Engineer: The target is the RNA-binding protein KhpA, or possibly one domain of it, and the binder is a nanobody.

Target sequence: MTMKMLVETIVKPLVDHPGDVKVTQELCNGEIKYRLTVHPEDVGKVIGKQGKVAKAIRMLLYSVGHHNDENVTLEIQ

Starting nanobody: QVQLQESGGGSVQPGGSLTLSCAASGYSVRTAINGWFRQAPGKENEGVAAISAGDGTTTYADSVKGRFTISRDNAKDTVYLRMNSLKPEDTAIYYCASIFVSREEITVDIYWGQGTQVTVSS

In silico complex, binder last:
């Protein structure tokens, strides 16, 4: 839950349409799946050059999941 | 280089109070998102509180709302977590983190402290 809020807090400053930022979390087959949705014009900002922004967000989420031996993924739409 | 040093952890009885400090070096705390996280043995790491860059908007986990307060002192480059009405369930290692978001460079960088133990027991 709090990780959703944190991801939103990271992403909103990067984008032109912060009101369209939405993060959902679900447990699927023992895997925690985060889904980040942004305005289509902002997808590139959330991915970043060579995927570096997306990688940073995934590493944050992985650090949380790894402590509990859970698989964690992030989809960006 | 960015470094974070937590302090202020310890043992207290239920109902007690502690204030954690996260002293930052190599950057101004106003320029980053600063957060506190905690990890209890055998439990998920969870975000506890965060304070946004610039305007200082705060957010809290529901489990600590009304009991914990995050703040920062920009002159000392220090982030605080004031914890009141502590419960055994608050026992954990507490970590501070600083998250740098640059819109101009389209970058996110995350730095973690080493952690400080908080134990609440009768």
């Amino acid at each position: 839950m709090t990780m959703k809020m944190l991801v939103e807090t990271i992403v909103k400053p990067l984008v032109d349409h912060p009101g369209d930022v939405k993060v959902t979390q679900e447990l699927c087959n023992g895997e925690i799946k985060y889904r980040l949705t942004v305005h289509p014009e902002d997808v590139g900002k959330v991915i970043g050059k060579q995927g570096k922004v997306a990688k940073a967000i995934r590493m944050l989420l992985y650090s949380v999941g790894h402590h509990n031996d859970e698989n964690v993924t992030l989809e960006i739409q | 280089q960015v470094q974070l040093q937590e302090s202020g952890g310890g043992s207290v009885q239920p109902g007690g109070s502690l204030t954690l400090s996260c002293a930052a070096s190599g950057y101004s705390v106003r320029t980053a998102i600063n957060g506190w996280f905690r990890q209890a043995p055998g439990k998920e790491n969870e975000g506890v509180a965060a304070i946004s860059a610039g305007d200082g908007t705060t957010t809290y986990a529901d489990s600590v709302k009304g009991r914990f307060t995050i703040s920062r002192d920009n002159a000392k480059d220090t982030v605080y977590l004031r914890m009141n009405s502590l419960k055994p369930e608050d026992t954990a290692i507490y970590y501070c983190a600083s998250i740098f978001v640059s819109r101009e460079e389209i970058t996110v960088d995350i730095y973690w402290g080493q952690g400080t133990q908080v134990t609440v027991s009768s």

Where do they meet?

Analyst: The site is mostly helical. Target Leu6, Ile10, Leu14, Val53, Ala56 and Leu60 form a hydrophobic surface, with charged Asp16 and Lys45 nearby. The nanobody covers it mainly with CDR3, joined by CDR1, CDR2 and some framework residues. Numbering is sequential along each chain and follows no antibody scheme. Every structure here, like every gain, loss or neutral effect, is a computational estimate rather than a measurement.

Engineer: What does Ile99→Phe do in the nanobody's CDR3?

Analyst: The mutant ranks far worse than the starting design, which remains our baseline. Ile99 rests against target Leu6 and Ile10, whereas with phenylalanine the nanobody cannot be placed reliably. Both side chains are hydrophobic, so the ring's size or shape is the likely problem.

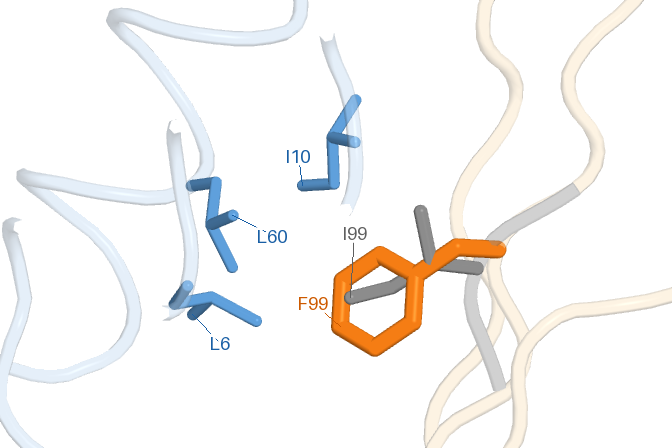
Ile99→Phe beside target Leu6, Ile10 and Leu60, with the old side chain gray, the new one orange and target residues blue. In every panel, a dashed line is a polar contact in that particular model; the text follows the consensus of the predictions, so the two can differ.

Engineer: And Ile33→Tyr, in CDR1?

Analyst: That substitution is predicted to be severely damaging. Ile33 lies against target Thr9 and Ile10, and the mutant has no dependable binding arrangement. A long, rigid phenol may not fit so close to the helix.

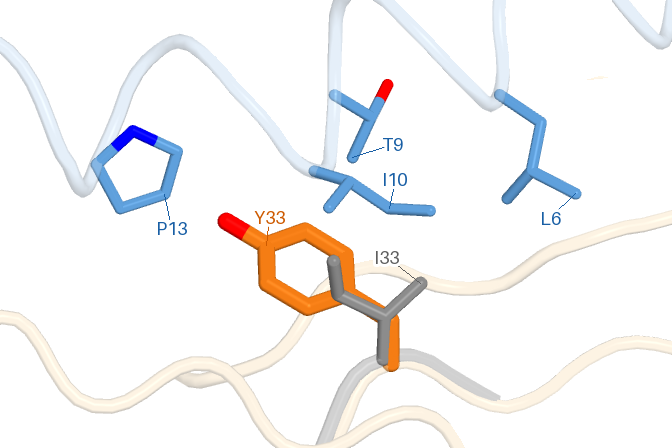
Ile33→Tyr with target Leu6, Thr9, Ile10 and Pro13.

Engineer: How does Arg103→Asp in CDR3 fare?

Analyst: It is a much poorer predicted binder. Arg103 forms a salt bridge with target Asp16, hydrogen-bonds to the backbone of Pro13 and Val15, and touches Leu14. The mutant's placement is uncertain, but aspartate is shorter, cannot donate those hydrogen bonds and would probably repel Asp16.

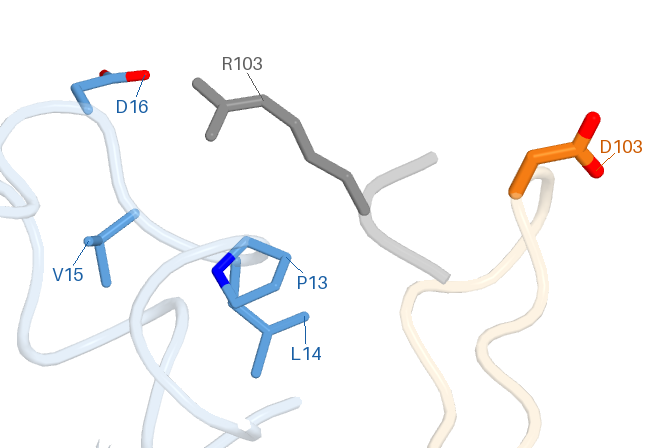
Arg103→Asp laid onto the baseline pose, with target Pro13, Leu14, Val15 and Asp16.

Engineer: What about Arg103→His?

Analyst: It ranks far worse too, with no trustworthy pose. Histidine avoids the negative charge, but it is short and mostly neutral. This suggests that engaging target Asp16 and the neighboring backbone takes arginine's reach, charge and hydrogen-bond donors.

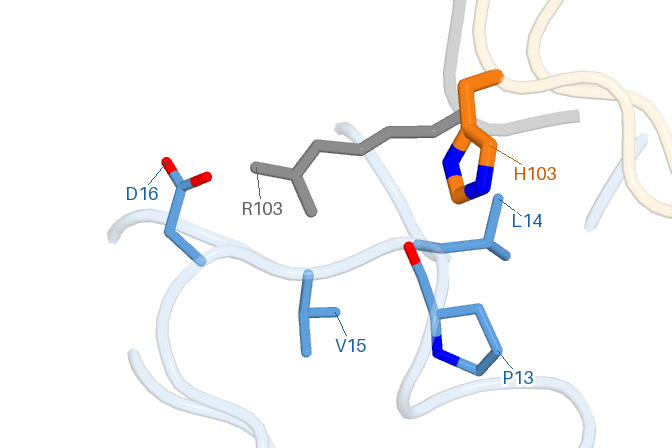
Arg103→His overlaid on the baseline pose, with target Pro13, Leu14, Val15 and Asp16.

Engineer: What happens with Val101→Thr in CDR3?

Analyst: This mutant is a poorer predicted binder. Val101 contacts target Ile10 and Leu14, while threonine leaves the complex poorly defined. The two side chains have nearly the same shape, so the cost probably comes from putting a hydroxyl against a nonpolar surface.

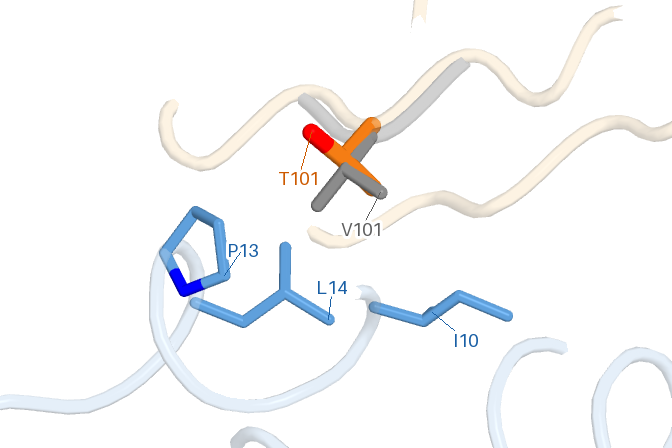
Val101→Thr near target Ile10, Pro13 and Leu14.

Engineer: And Ile106→Asn, further along CDR3?

Analyst: It ranks better and becomes the baseline. Ile106 simply leans on target Lys45. Asparagine keeps that contact and adds a hydrogen bond to the Lys45 backbone, which plausibly explains the gain. Here a polar group finds a partner to offset the water it gives up.

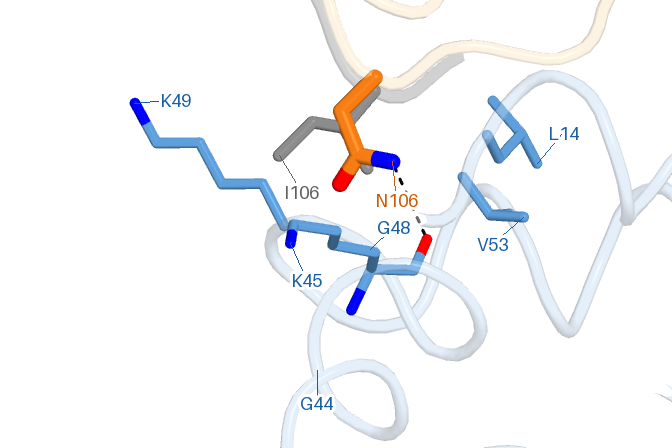
Ile106→Asn among target Leu14, Gly44, Lys45, Gly48, Lys49 and Val53.

Engineer: With Asn106 in place, what does Ile110→Val do, late in CDR3?

Analyst: It is predicted to be tolerated, with no real change, so the baseline keeps isoleucine. Either side chain reaches target Leu60, and binder Trp112 gains a contact with target Val64 in the mutant. Isoleucine's extra carbon appears dispensable.

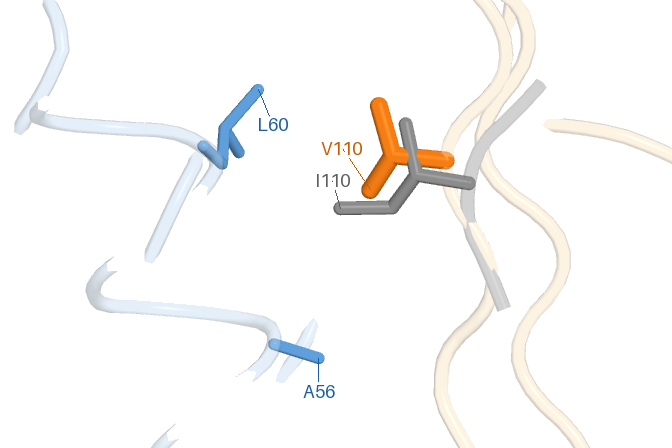
Ile110→Val beside target Ala56 and Leu60.

Engineer: How does Ile33→Tyr behave on this baseline?

Analyst: Again it ranks far worse. Isoleucine's fit against target Thr9 and Ile10 gives way to an unreliable pose, so Asn106 does not seem to compensate.

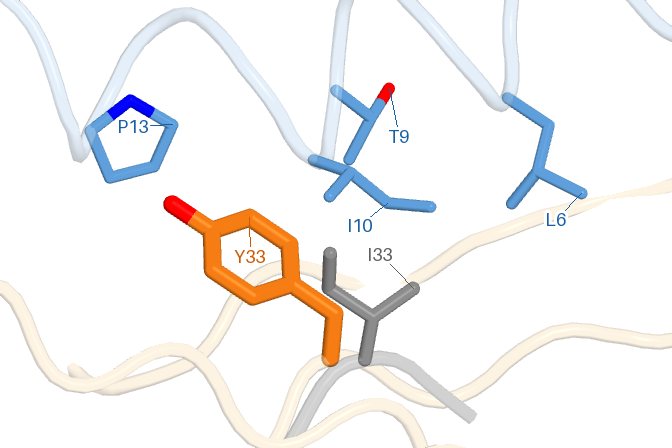
Ile33→Tyr shown with target Leu6, Thr9, Ile10 and Pro13.

Engineer: What about Phe100→Leu in CDR3?

Analyst: The mutant is a better predicted binder, and Leu100 joins Asn106 in the baseline. Neither phenylalanine nor leucine touches the target consistently, so contacts do not explain the gain. An effect on the loop's own shape is one possibility.

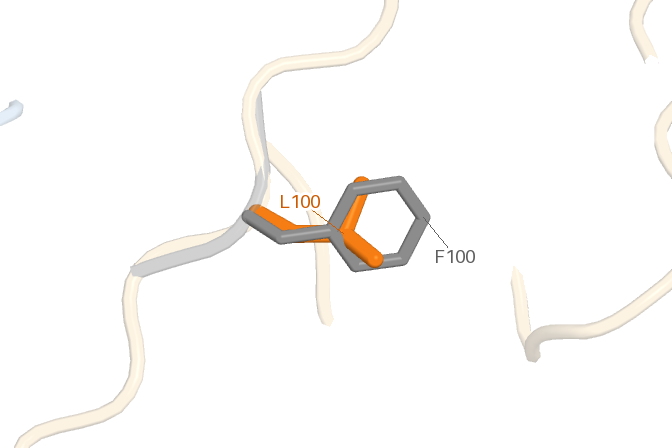
Phe100→Leu, with no target residue near enough to draw.

Engineer: And next door, Val101→Leu?

Analyst: That is predicted to be very damaging. Valine sits against target Ile10 and Leu14, but leucine yields no convincing placement. Taken with the threonine result, this suggests the position needs a side chain that is both small and nonpolar.

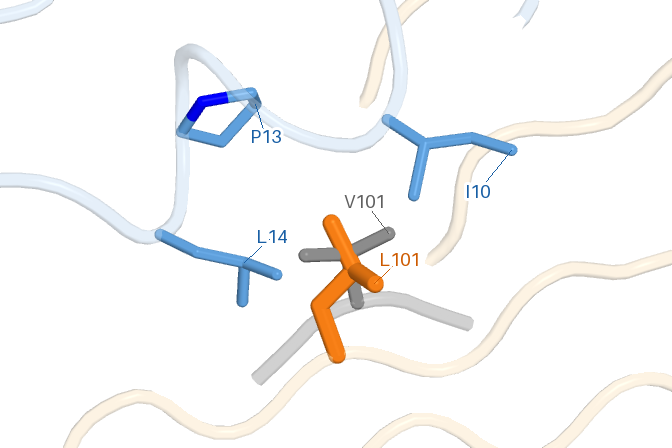
Val101→Leu next to target Ile10, Pro13 and Leu14.

Engineer: How does Asn106→Trp compare with the baseline?

Analyst: It ranks far worse. Tryptophan still touches target Lys45 and also reaches Leu14, but the hydrogen bond to the Lys45 backbone is gone. Extra hydrophobic contact apparently cannot make up for that loss, and the indole's bulk may add a cost of its own.

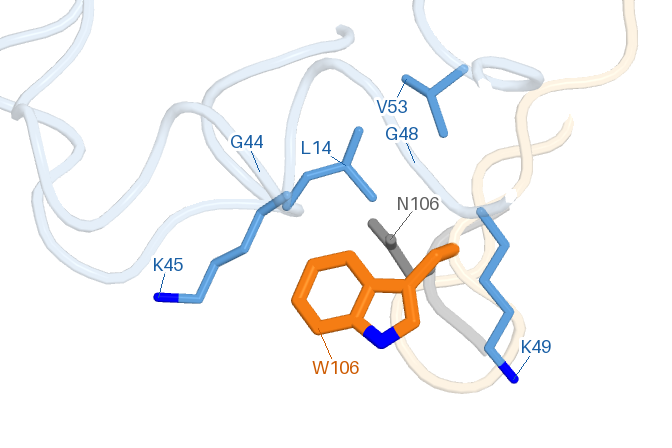
Asn106→Trp among target Leu14, Gly44, Lys45, Gly48, Lys49 and Val53.

Engineer: What does Ala50→Val do in CDR2?

Analyst: It ranks about the same and is not carried forward. Both side chains meet target Met1. Elsewhere, binder Thr59 picks up Met1 while binder Ile99 loses target Leu6, shifts that may cancel out.

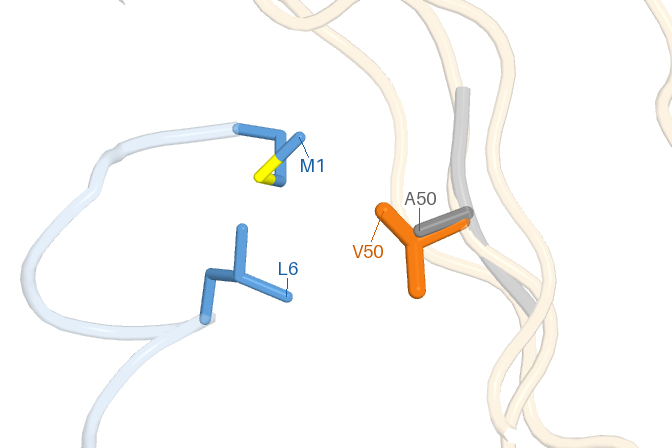
Ala50→Val with target Met1 and Leu6.

Engineer: And Ser102→Ile, in CDR3?

Analyst: This is a far poorer predicted binder, with no well-defined pose. Serine only grazes target Leu14, so that contact hardly explains the drop. A bulky, branched residue might distort the loop between binder Val101 and Arg103.

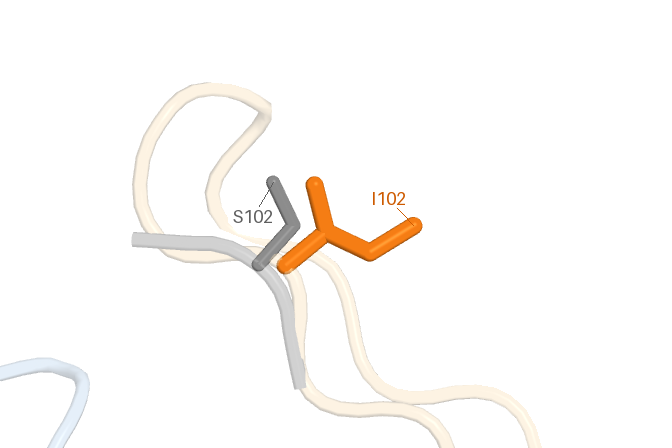
Ser102→Ile, with no target residue close enough to be shown.

Engineer: What comes of Ile33→Glu?

Analyst: The substitution is predicted to be highly damaging. Isoleucine's contacts with target Thr9 and Ile10 have no reliable counterpart in the mutant. Burying a carboxylate on a largely nonpolar patch is probably costly, and together with tyrosine it points to a need for compact hydrocarbon here.

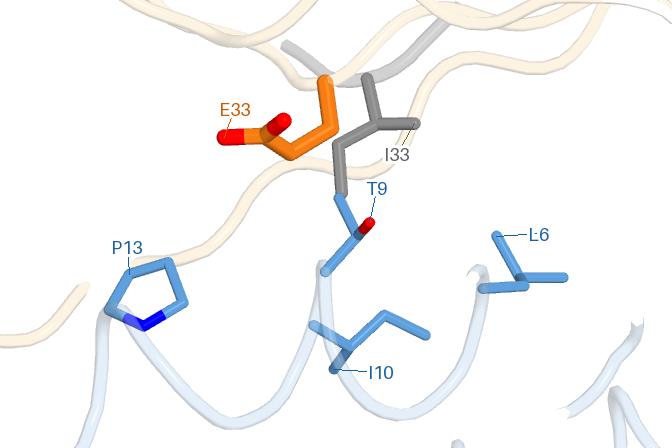
Ile33→Glu beside target Leu6, Thr9, Ile10 and Pro13.

Engineer: How about Ser52→Thr in CDR2?

Analyst: It is predicted to be advantageous, so the baseline now carries Thr52, Leu100 and Asn106. Serine and threonine both just brush target Thr9, leaving the gain unexplained by contacts. The added methyl might steady the local conformation.

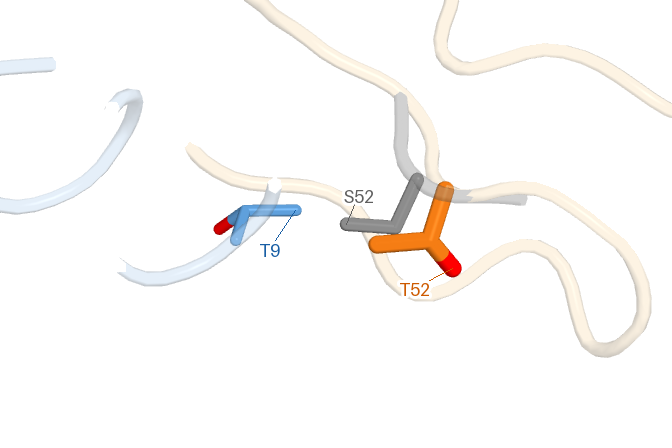
Ser52→Thr near target Thr9.

Engineer: On that baseline, what does Ala50→Lys do?

Analyst: It is an about equally good predicted binder, and alanine stays. Lysine retains the contact with target Met1 and extends to Thr9, touching it and forming a hydrogen bond. The cost of restraining and partly desolvating a flexible, charged side chain may offset those additions.

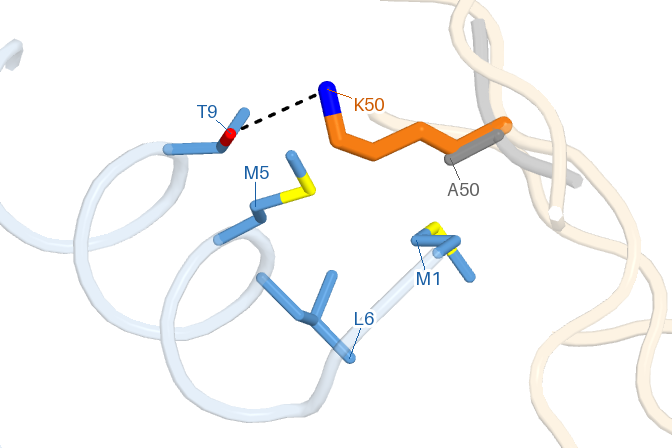
Ala50→Lys with target Met1, Met5, Leu6 and Thr9.

Engineer: And Ile99→Leu?

Analyst: It ranks far worse. Isoleucine spans target Leu6 and Ile10, while leucine holds only Ile10. Since they are isomers, the position of the branch seems to matter. Losing Leu6 is unlikely to be the whole story, because the Ala50→Val mutant loses that contact without a drop in rank.

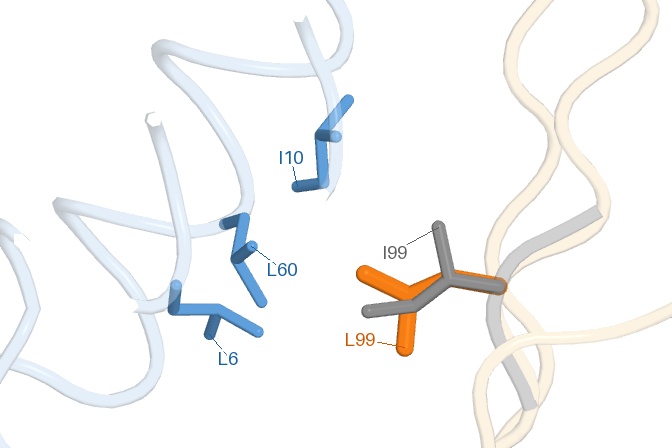
Ile99→Leu beside target Leu6, Ile10 and Leu60.

Engineer: What happens with Thr59→Ile in CDR2?

Analyst: It is predicted to be tolerated but brings no gain, so threonine remains. Thr59 touches target Met5, and isoleucine adds Met1. Chain ends are often mobile, which could make extra contact with the target's first residue worth little.

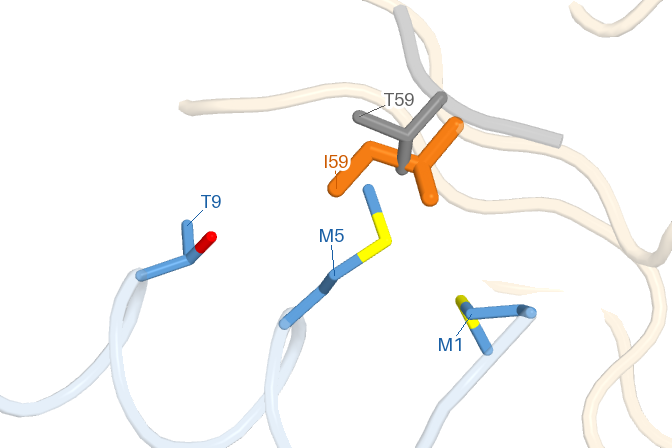
Thr59→Ile near target Met1, Met5 and Thr9.

Engineer: What about Ile99→Met?

Analyst: It is a poorer predicted binder, and the baseline is unchanged. Methionine reaches target Leu6 and Ile10 just as isoleucine does, so the contacts alone do not account for it. Its flexible chain may adapt better than leucine or phenylalanine, yet lack the firm fit of isoleucine, which branches next to the backbone.

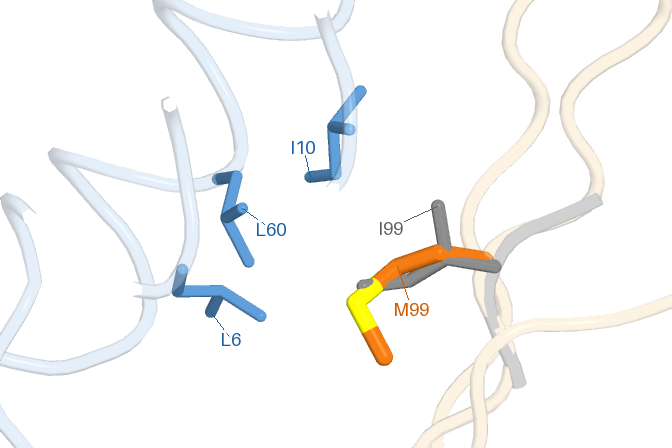
Ile99→Met with target Leu6, Ile10 and Leu60.

Engineer: Which design is best overall?

Analyst: The one combining Ser52→Thr, Phe100→Leu and Ile106→Asn. It ranks far better than the start, and its interface is predicted with moderate confidence.

Final nanobody: QVQLQESGGGSVQPGGSLTLSCAASGYSVRTAINGWFRQAPGKENEGVAAITAGDGTTTYADSVKGRFTISRDNAKDTVYLRMNSLKPEDTAIYYCASILVSREENTVDIYWGQGTQVTVSS

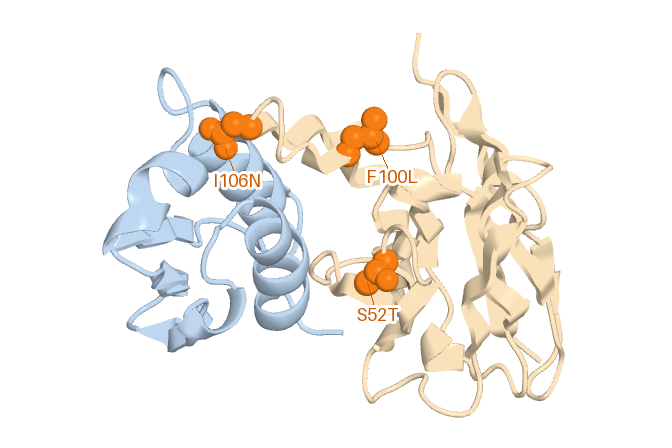
The whole final complex, with the target pale blue, the binder pale orange and side chains that differ from the start as orange spheres.

Engineer: So what does this target want from a binder?

Analyst: The predictions favor closely fitted aliphatic side chains around target Ile10, supplied by binder Ile33, Ile99 and Val101. Binder Val108, Ile110 and Trp112 extend that cover across target Ala56, Leu60 and Val64, and binder Phe37 meets target Leu6. Of those four, only position 110 is varied, and valine serves about as well.

They also favor polar groups with specific partners: binder Arg103 for target Asp16 and the Pro13 and Val15 backbone, and binder Asn106 for the target's Lys45 backbone. Binder Leu100, Thr52 and Ser102 are preferred over the alternatives tried despite little or no target contact. Binder positions 50 and 59 accept change, but added contacts there bring no predicted benefit.

The changes to avoid in the binder, on these predictions, are aromatic rings at 33, 99 or 106, negative charge at 33, aspartate or histidine at 103, extra size or polarity at 101, and isoleucine's bulk at 102. Even leucine or methionine at 99 is disfavored, so this surface appears to need the matching shape as much as hydrophobicity.